# Shaping a minibinder against a Vagococcus DUF3892 protein

The target, a DUF3892 domain-containing protein from Vagococcus: MIQHVTHIRIRNTEKQGTESIIEVLLALGETRPIKTMIEYLGIGGQYYYFNSTSDVTYIESVHPLYKDSYIRSCNYDGVYDNLMSLPHF

Our starting binder, a helical protein of 91 residues: MSARERLERVERRFRDLPGLGPREGHNAIAVFLDFLLEERESIEDAERYYREVGELYNAYSRTSDPEEKRRILERVREILEEVAEKVRRAQ

Structure prediction before any mutation:
């Protein structure tokens, strides 16, 4: 099942962009920690959100060598990740 | 699950909104957009509805004015009624 993300929760840290996301809210009401999202993505699960132009955008996990894994938009262009424009909770 | 059953779930979310906060309103519009995507080939004029509701979804997210949020939800509800009539007629 594809899971629809509607809100993000940011930790107030020195991390930038989507690396600062610690939790999401799903459209059906469940909150989900980033670790659980990454595990689900790793077994072939899918997440998406509606970007600022209402286009479906899929979410991927990123696994740096010496840093915590995080999520980002699959179409991230290196400048701005539209995932950050979702409402915060 | 049938299109009718999915539609009824969307309608229920909008009926339950009075007295709920803006988070629940935002999610209700999101679920309606999901329905329009899933049923786009079975709904007459689905592309237009998707664009209209998508614009309202973004407007809902941008405003902090409760009155404007209420007006947006009312407009989305009107669109949902049009879509519901089309879905029920086609079933």
């Amino acid at each position: 099942m594809i899971q629809h993300v509607t809100h993000i929760r940011i930790r107030n840290t020195e991390k930038q962009g989507t690396e600062s996301i610690i939790e999401v809210l799903l459209a059906l009401g469940e909150t989900r920690p980033i670790k659980t999202m990454i595990e689900y993505l790793g077994i072939g699960g899918q997440y998406y959100y509606f970007n600022s132009t209402s286009d479906v955008t899929y979410i991927e996990s990123v696994h740096p060598l010496y840093k915590d894994s995080y999520i980002r938009s699959c179409n991230y262009d290196g400048v701005y990740d539209n995932l950050m424009s979702l409402p915060h909770f | 699950m049938s299109a009718r059953e999915r539609l009824e779930r969307v309608e229920r979310r909008f009926r339950d909104l009075p007295g709920l906060g803006p988070r629940e309103g935002h999610n209700a519009i999101a679920v309606f957009l999901d329905f329009l995507l899933e049923e786009r080939e079975s709904i007459e004029d689905a592309e237009r509805y998707y664009r209209e509701v998508g614009e309202l979804y973004n407007a809902y997210s941008r405003t902090s004015d409760p009155e404007e949020k209420r007006r947006i939800l009312e407009r989305v509800r009107e669109i949902l009624e049009e879509v519901a009539e089309k879905v029920r007629r086609a079933q």

The site spans the target's strand residues His4, Thr6, His7, Leu25, Tyr48, Phe50 and Ser54, with Ala27, Ser52, Pro87 and Phe89 in loops. The binder faces it mainly with helices 2 and 3. Every structure and binding verdict here comes from computation, not measurement.

## 1. Gly54Ala + Glu55Leu

We first evaluate Gly54Ala + Glu55Leu, and the mutant is predicted to bind as tightly as the start. In helix 3, residue 54 keeps its backbone hydrogen bond to target Ser54, which residue 55 still only grazes. Binder Asp34 stops packing on target Phe50. The start remains our working design.

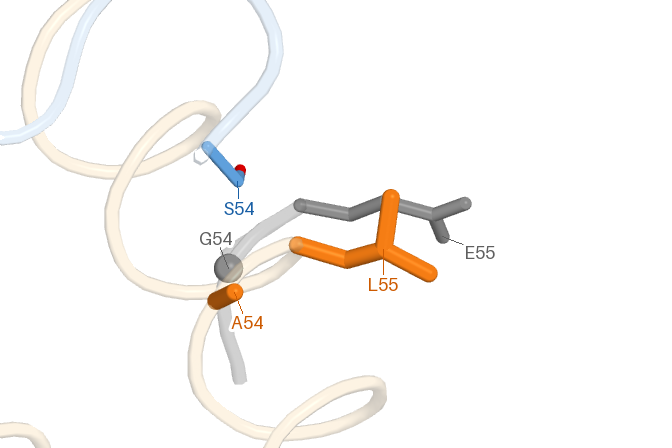
Gly54Ala + Glu55Leu beside target Ser54, with old side chains gray, new ones orange and target residues blue. Throughout, dashed lines are the polar contacts of just the one model drawn; a bond that most other predictions lack is treated as absent in the text.

## 2. Arg23Phe + Ala30Leu + Glu55Asp

Given Arg23Phe + Ala30Leu + Glu55Asp, predicted binding drops sharply, and no reliable complex emerges. In helix 2, Arg23 had rested on target His7, Leu25 and Phe89, while Ala30 brushed His4, Thr6 and Phe50. A rigid ring or a larger leucine may fit poorly, but we cannot separate the replacements.

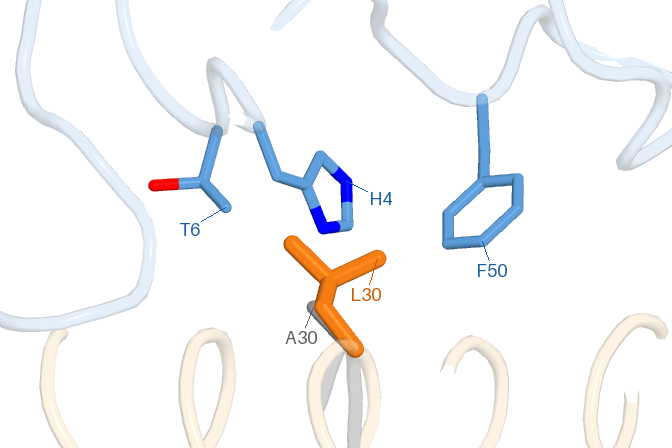
Ala30Leu, overlaid on the earlier pose, near target His4, Thr6 and Phe50.

## 3. Ala30Lys + Leu33Asp + Ser61Phe

With Ala30Lys + Leu33Asp + Ser61Phe in place, predicted binding is much weaker, and the binder's placement is uncertain. Leu33 had packed on target Phe50, with Ala30 nearby and Ser61 skimming target Pro87. Charges beside a nonpolar ring could be costly, as could the bulk at 61.

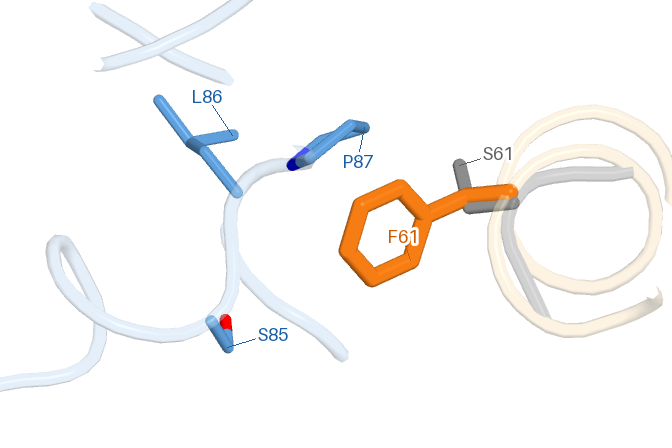
Ser61Phe, overlaid on the earlier pose, near target Ser85, Leu86 and Pro87.

## 4. Arg13Met + Val76Ala + Glu85Ala

Once Arg13Met + Val76Ala + Glu85Ala is introduced, predicted binding becomes far tighter. In helix 1, Arg13's hydrogen bond to the target's Ala27 backbone gives way to a methionine lightly touching Ala27 and Leu28. Binder Arg9 now packs on target Leu28, while binder Tyr50 stops packing on target Phe50. Positions 76 and 85, in helix 4, make no lasting contact. These shifts do not clearly explain the gain. All three replacements enter the working design.

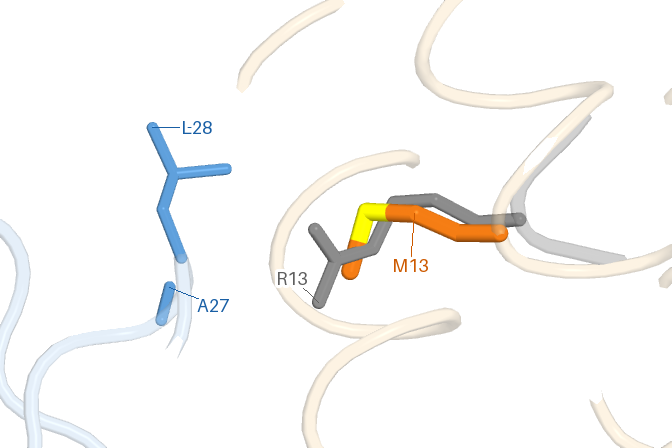
Arg13Met beside target Ala27 and Leu28.

## 5. Glu81Arg

The Glu81Arg mutant's predicted affinity probably sinks below the working design's. This charge reversal in helix 4 has no steady target contact before or after, so contacts offer no explanation. We keep glutamate.

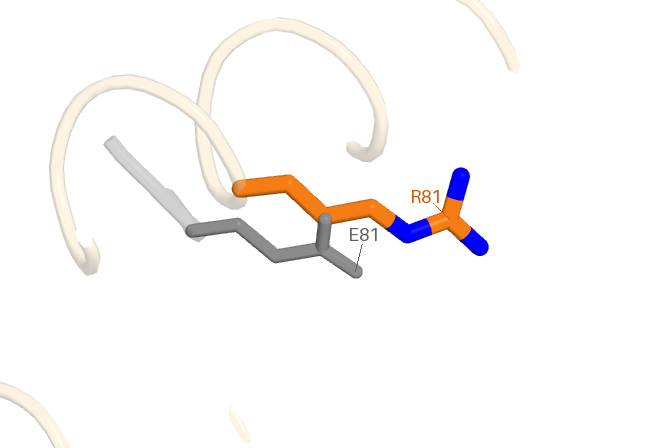
Glu81Arg, with no target residue close enough to draw.

## 6. Glu55Lys + Asn58Tyr

Next comes Glu55Lys + Asn58Tyr, predicted to bind more tightly than the working design. Asn58 had hydrogen-bonded to target Ser54 and the Ser52 backbone; tyrosine instead lies against Ser52. Residue 55 still just brushes target Ser54, and binder Ser61 now packs on target Pro87. The ring's broad surface may outweigh the lost bonds, though the charge reversal could also contribute. We carry both forward.

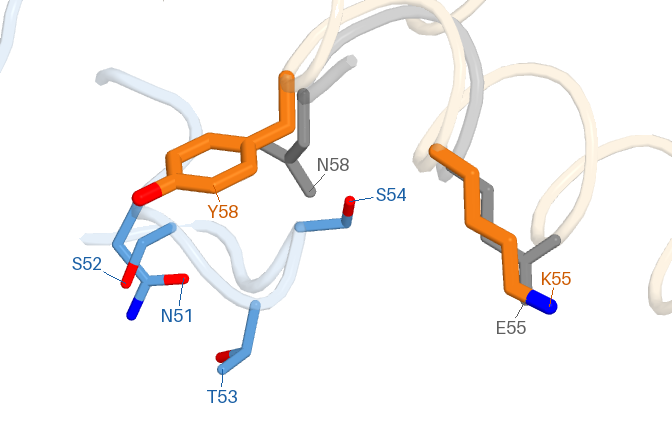
Asn58Tyr and Glu55Lys beside target Asn51, Ser52, Thr53 and Ser54.

## 7. Leu37Val + Tyr57Met

Given Leu37Val + Tyr57Met, modelled binding falls steeply, and the binder sits differently. Leu37 had grazed target Phe50 and Val56, and Tyr57 had packed on Phe50. Now Val37 meets target Ala27 and Leu28, while Met57 meets Ile2, Tyr48 and Val56. Smaller side chains around Phe50 may no longer hold the original orientation.

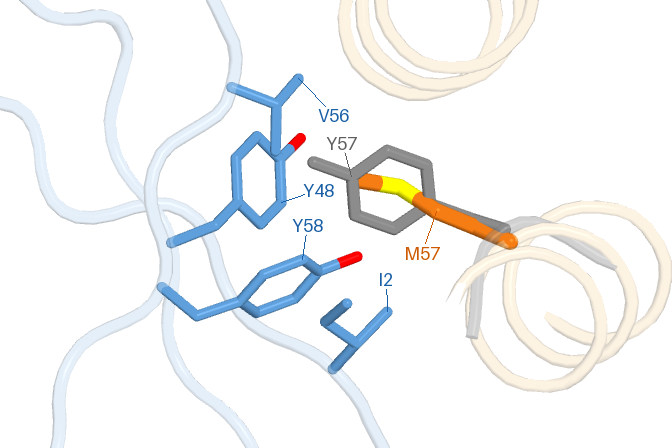
Tyr57Met, with the old binder overlaid on the new pose, near target Ile2, Tyr48, Val56 and Tyr58.

## 8. Arg23Ser + Asp34Ile

With Arg23Ser + Asp34Ile in place, predicted binding is far weaker, with no dependable arrangement. Serine lacks Arg23's reach over target His7 and Leu25. Isoleucine cannot make Asp34's hydrogen bonds to target His4 and Tyr48. Either loss might suffice.

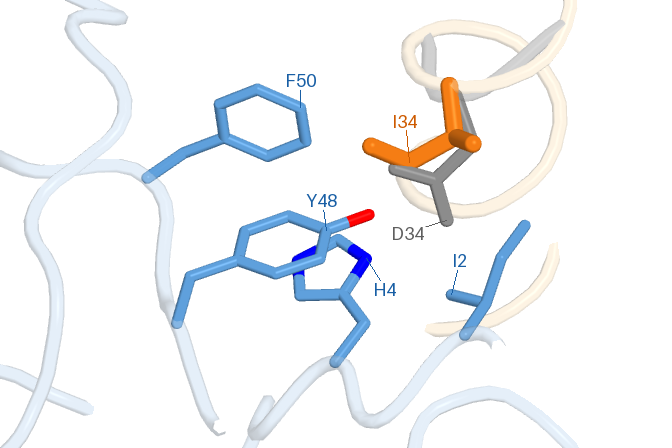
Asp34Ile, overlaid on the earlier pose, near target Ile2, His4, Tyr48 and Phe50.

## 9. Glu81Arg

Once Glu81Arg is introduced into the current working design, predicted binding is neither tighter nor weaker. The position still lacks steady target contact. The earlier penalty may reflect the different background or variation between predictions. Glutamate stays.

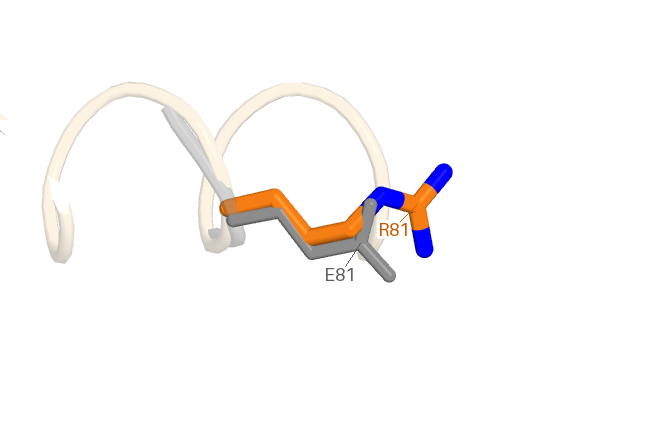
Glu81Arg, with no target residue within drawing range.

## 10. Asn27Lys + Asp34Trp

The Asn27Lys + Asp34Trp mutant's computed affinity probably sinks far below the working design's, and its position is unresolved. Asn27 had hydrogen-bonded to target Thr6 and packed on Thr6 and Ala27; Asp34 had bonded to His4 and Tyr48. Both short polar residues become much larger, plausibly disrupting either site.

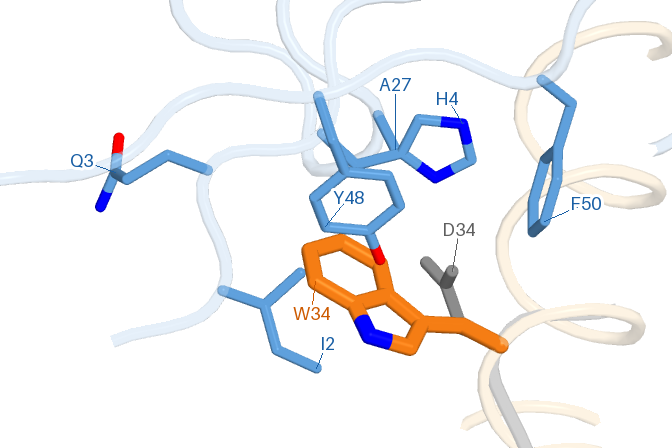
Asp34Trp, overlaid on the earlier pose, near target Ile2, Gln3, His4, Ala27, Tyr48 and Phe50.

## 11. Asp34Arg

Now we evaluate Asp34Arg alone, and the prediction is a much looser binder, without a trustworthy pose. Aspartate's compact carboxylate can accept hydrogen bonds from target His4 and Tyr48. Arginine is long, positive and a donor, so it presumably cannot reproduce that arrangement.

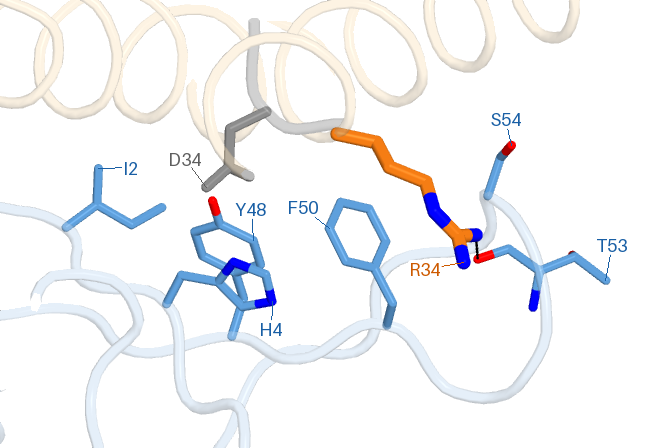
Asp34Arg near target Ile2, His4, Tyr48, Phe50, Thr53 and Ser54.

## 12. Leu33Asp

Given Leu33Asp, predicted binding drops heavily, and no convincing complex forms. Leucine had offered target Phe50 a nonpolar surface, whereas a carboxylate there would probably shed water for little return. This replacement could by itself account for mutant 3.

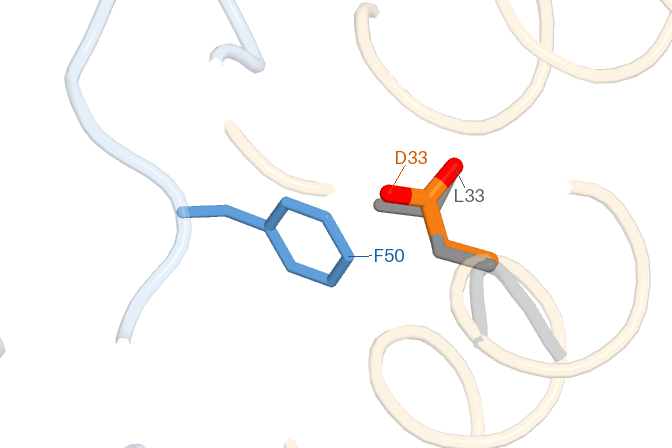
Leu33Asp, overlaid on the earlier pose, beside target Phe50.

## 13. Asn27Leu

With Asn27Leu in place, modelled binding is much weaker, and the docking is uncertain. Leucine is near asparagine in size but cannot hydrogen-bond to target Thr6. That suggests filling the space against Thr6 and Ala27 is not enough.

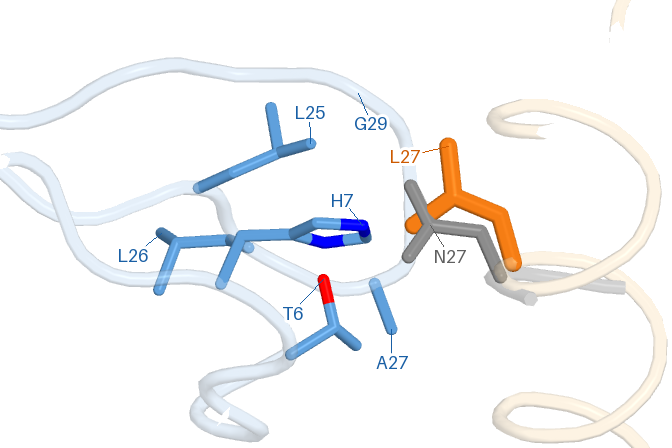
Asn27Leu near target Thr6, His7, Leu25, Leu26, Ala27 and Gly29.

## 14. Arg23Trp + Asp34Gln + Ser61Ile

Once Arg23Trp + Asp34Gln + Ser61Ile is introduced, the binder is predicted to become far weaker, with no settled placement. Bulkier residues replace Arg23, over target His7 and Leu25, and Ser61, against Pro87. Glutamine is polar, but longer than Asp34 and uncharged, so it may miss target His4 and Tyr48. We cannot apportion the loss.

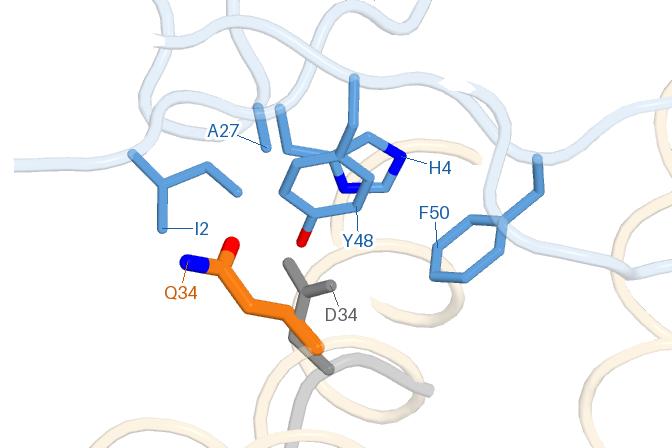
Asp34Gln near target Ile2, His4, Ala27, Tyr48 and Phe50.

## 15. His26Tyr

The His26Tyr mutant's predicted affinity probably rises above the working design's. In helix 2, tyrosine packs on the same target residues as histidine did: Thr6, His7 and Pro87. Its larger ring may cover them better, and aromatic faces often pair well with proline. We adopt it.

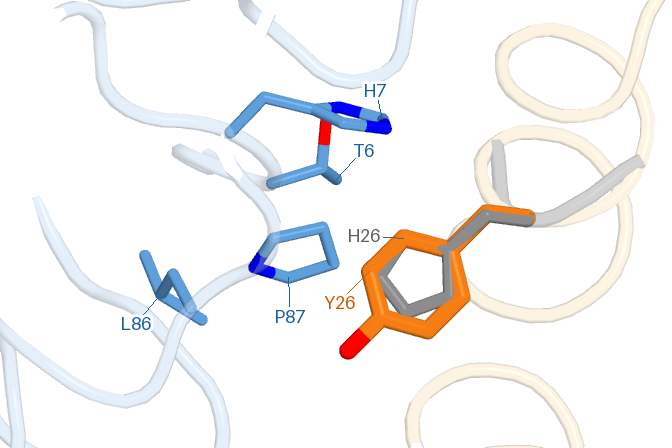
His26Tyr beside target Thr6, His7, Leu86 and Pro87.

## 16. Asn27Ser

Here we test Asn27Ser, and the mutant is predicted to bind far more loosely, with no credible pose. In the working design, Asn27 hydrogen-bonds to target Thr6 and the backbone of Leu26 and Ala27. Serine's short hydroxyl probably cannot bridge them. Together with leucine's result, this suggests both length and polarity matter.

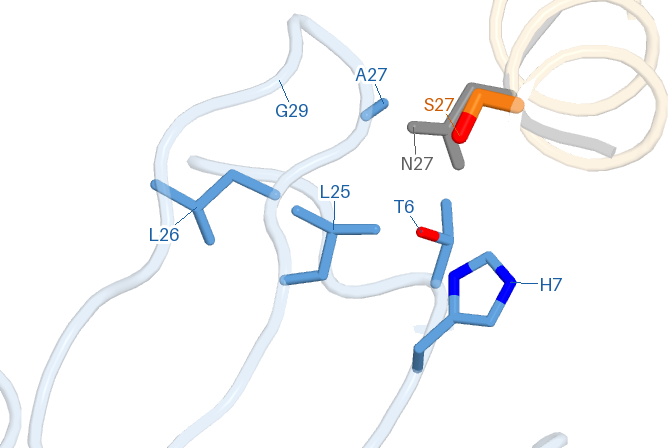
Asn27Ser near target Thr6, His7, Leu25, Leu26, Ala27 and Gly29.

## 17. Val31Ile

Given Val31Ile, predicted binding drops. In helix 2, valine packs on target Ala27; isoleucine keeps that contact and also reaches Leu28. The extra contact does not explain the loss, though the added carbon may crowd the loop. We keep valine.

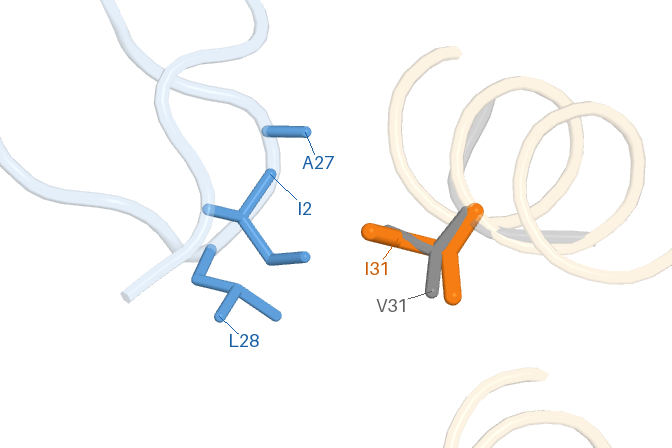
Val31Ile beside target Ile2, Ala27 and Leu28.

## What this target wants

The best design is mutant 15, carrying Arg13Met + His26Tyr + Glu55Lys + Asn58Tyr + Val76Ala + Glu85Ala: MSARERLERVERMFRDLPGLGPREGYNAIAVFLDFLLEERESIEDAERYYREVGKLYYAYSRTSDPEEKRRILERAREILEEVAAKVRRAQ

Its interface is confidently modelled, and its predicted binding is far stronger than the start's.

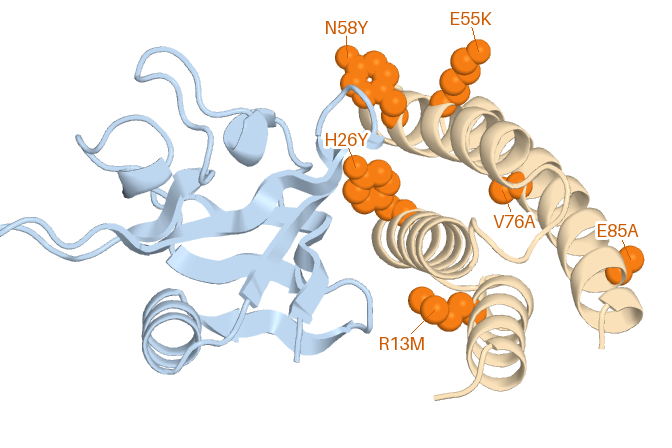
The final complex, target pale blue and binder pale orange, with side chains that differ from the start as orange spheres.

The predictions favor a binder whose helix 2 carries two short polar anchors: Asn27 for target Thr6 and the nearby backbone, and Asp34 for target His4 and Tyr48. Around target Phe50 they favor nonpolar and aromatic packing, supplied in the final model by binder Leu33, Leu37, Tyr50 and Tyr57. They also favor tyrosine at 26, over target Thr6, His7 and Pro87, and valine at 31, against target Ala27.

Other preferences are less certain. Binder Tyr58, on target Ser52, and Met13, near the target loop where binder Arg9 meets Leu28, arrived alongside other replacements. Arg23, across target His7, Leu25 and Phe89, was never changed alone.

The predictions argue against altering either anchor, placing a negative charge at 33, shrinking 37 and 57 together, or enlarging 31 just to gain contact.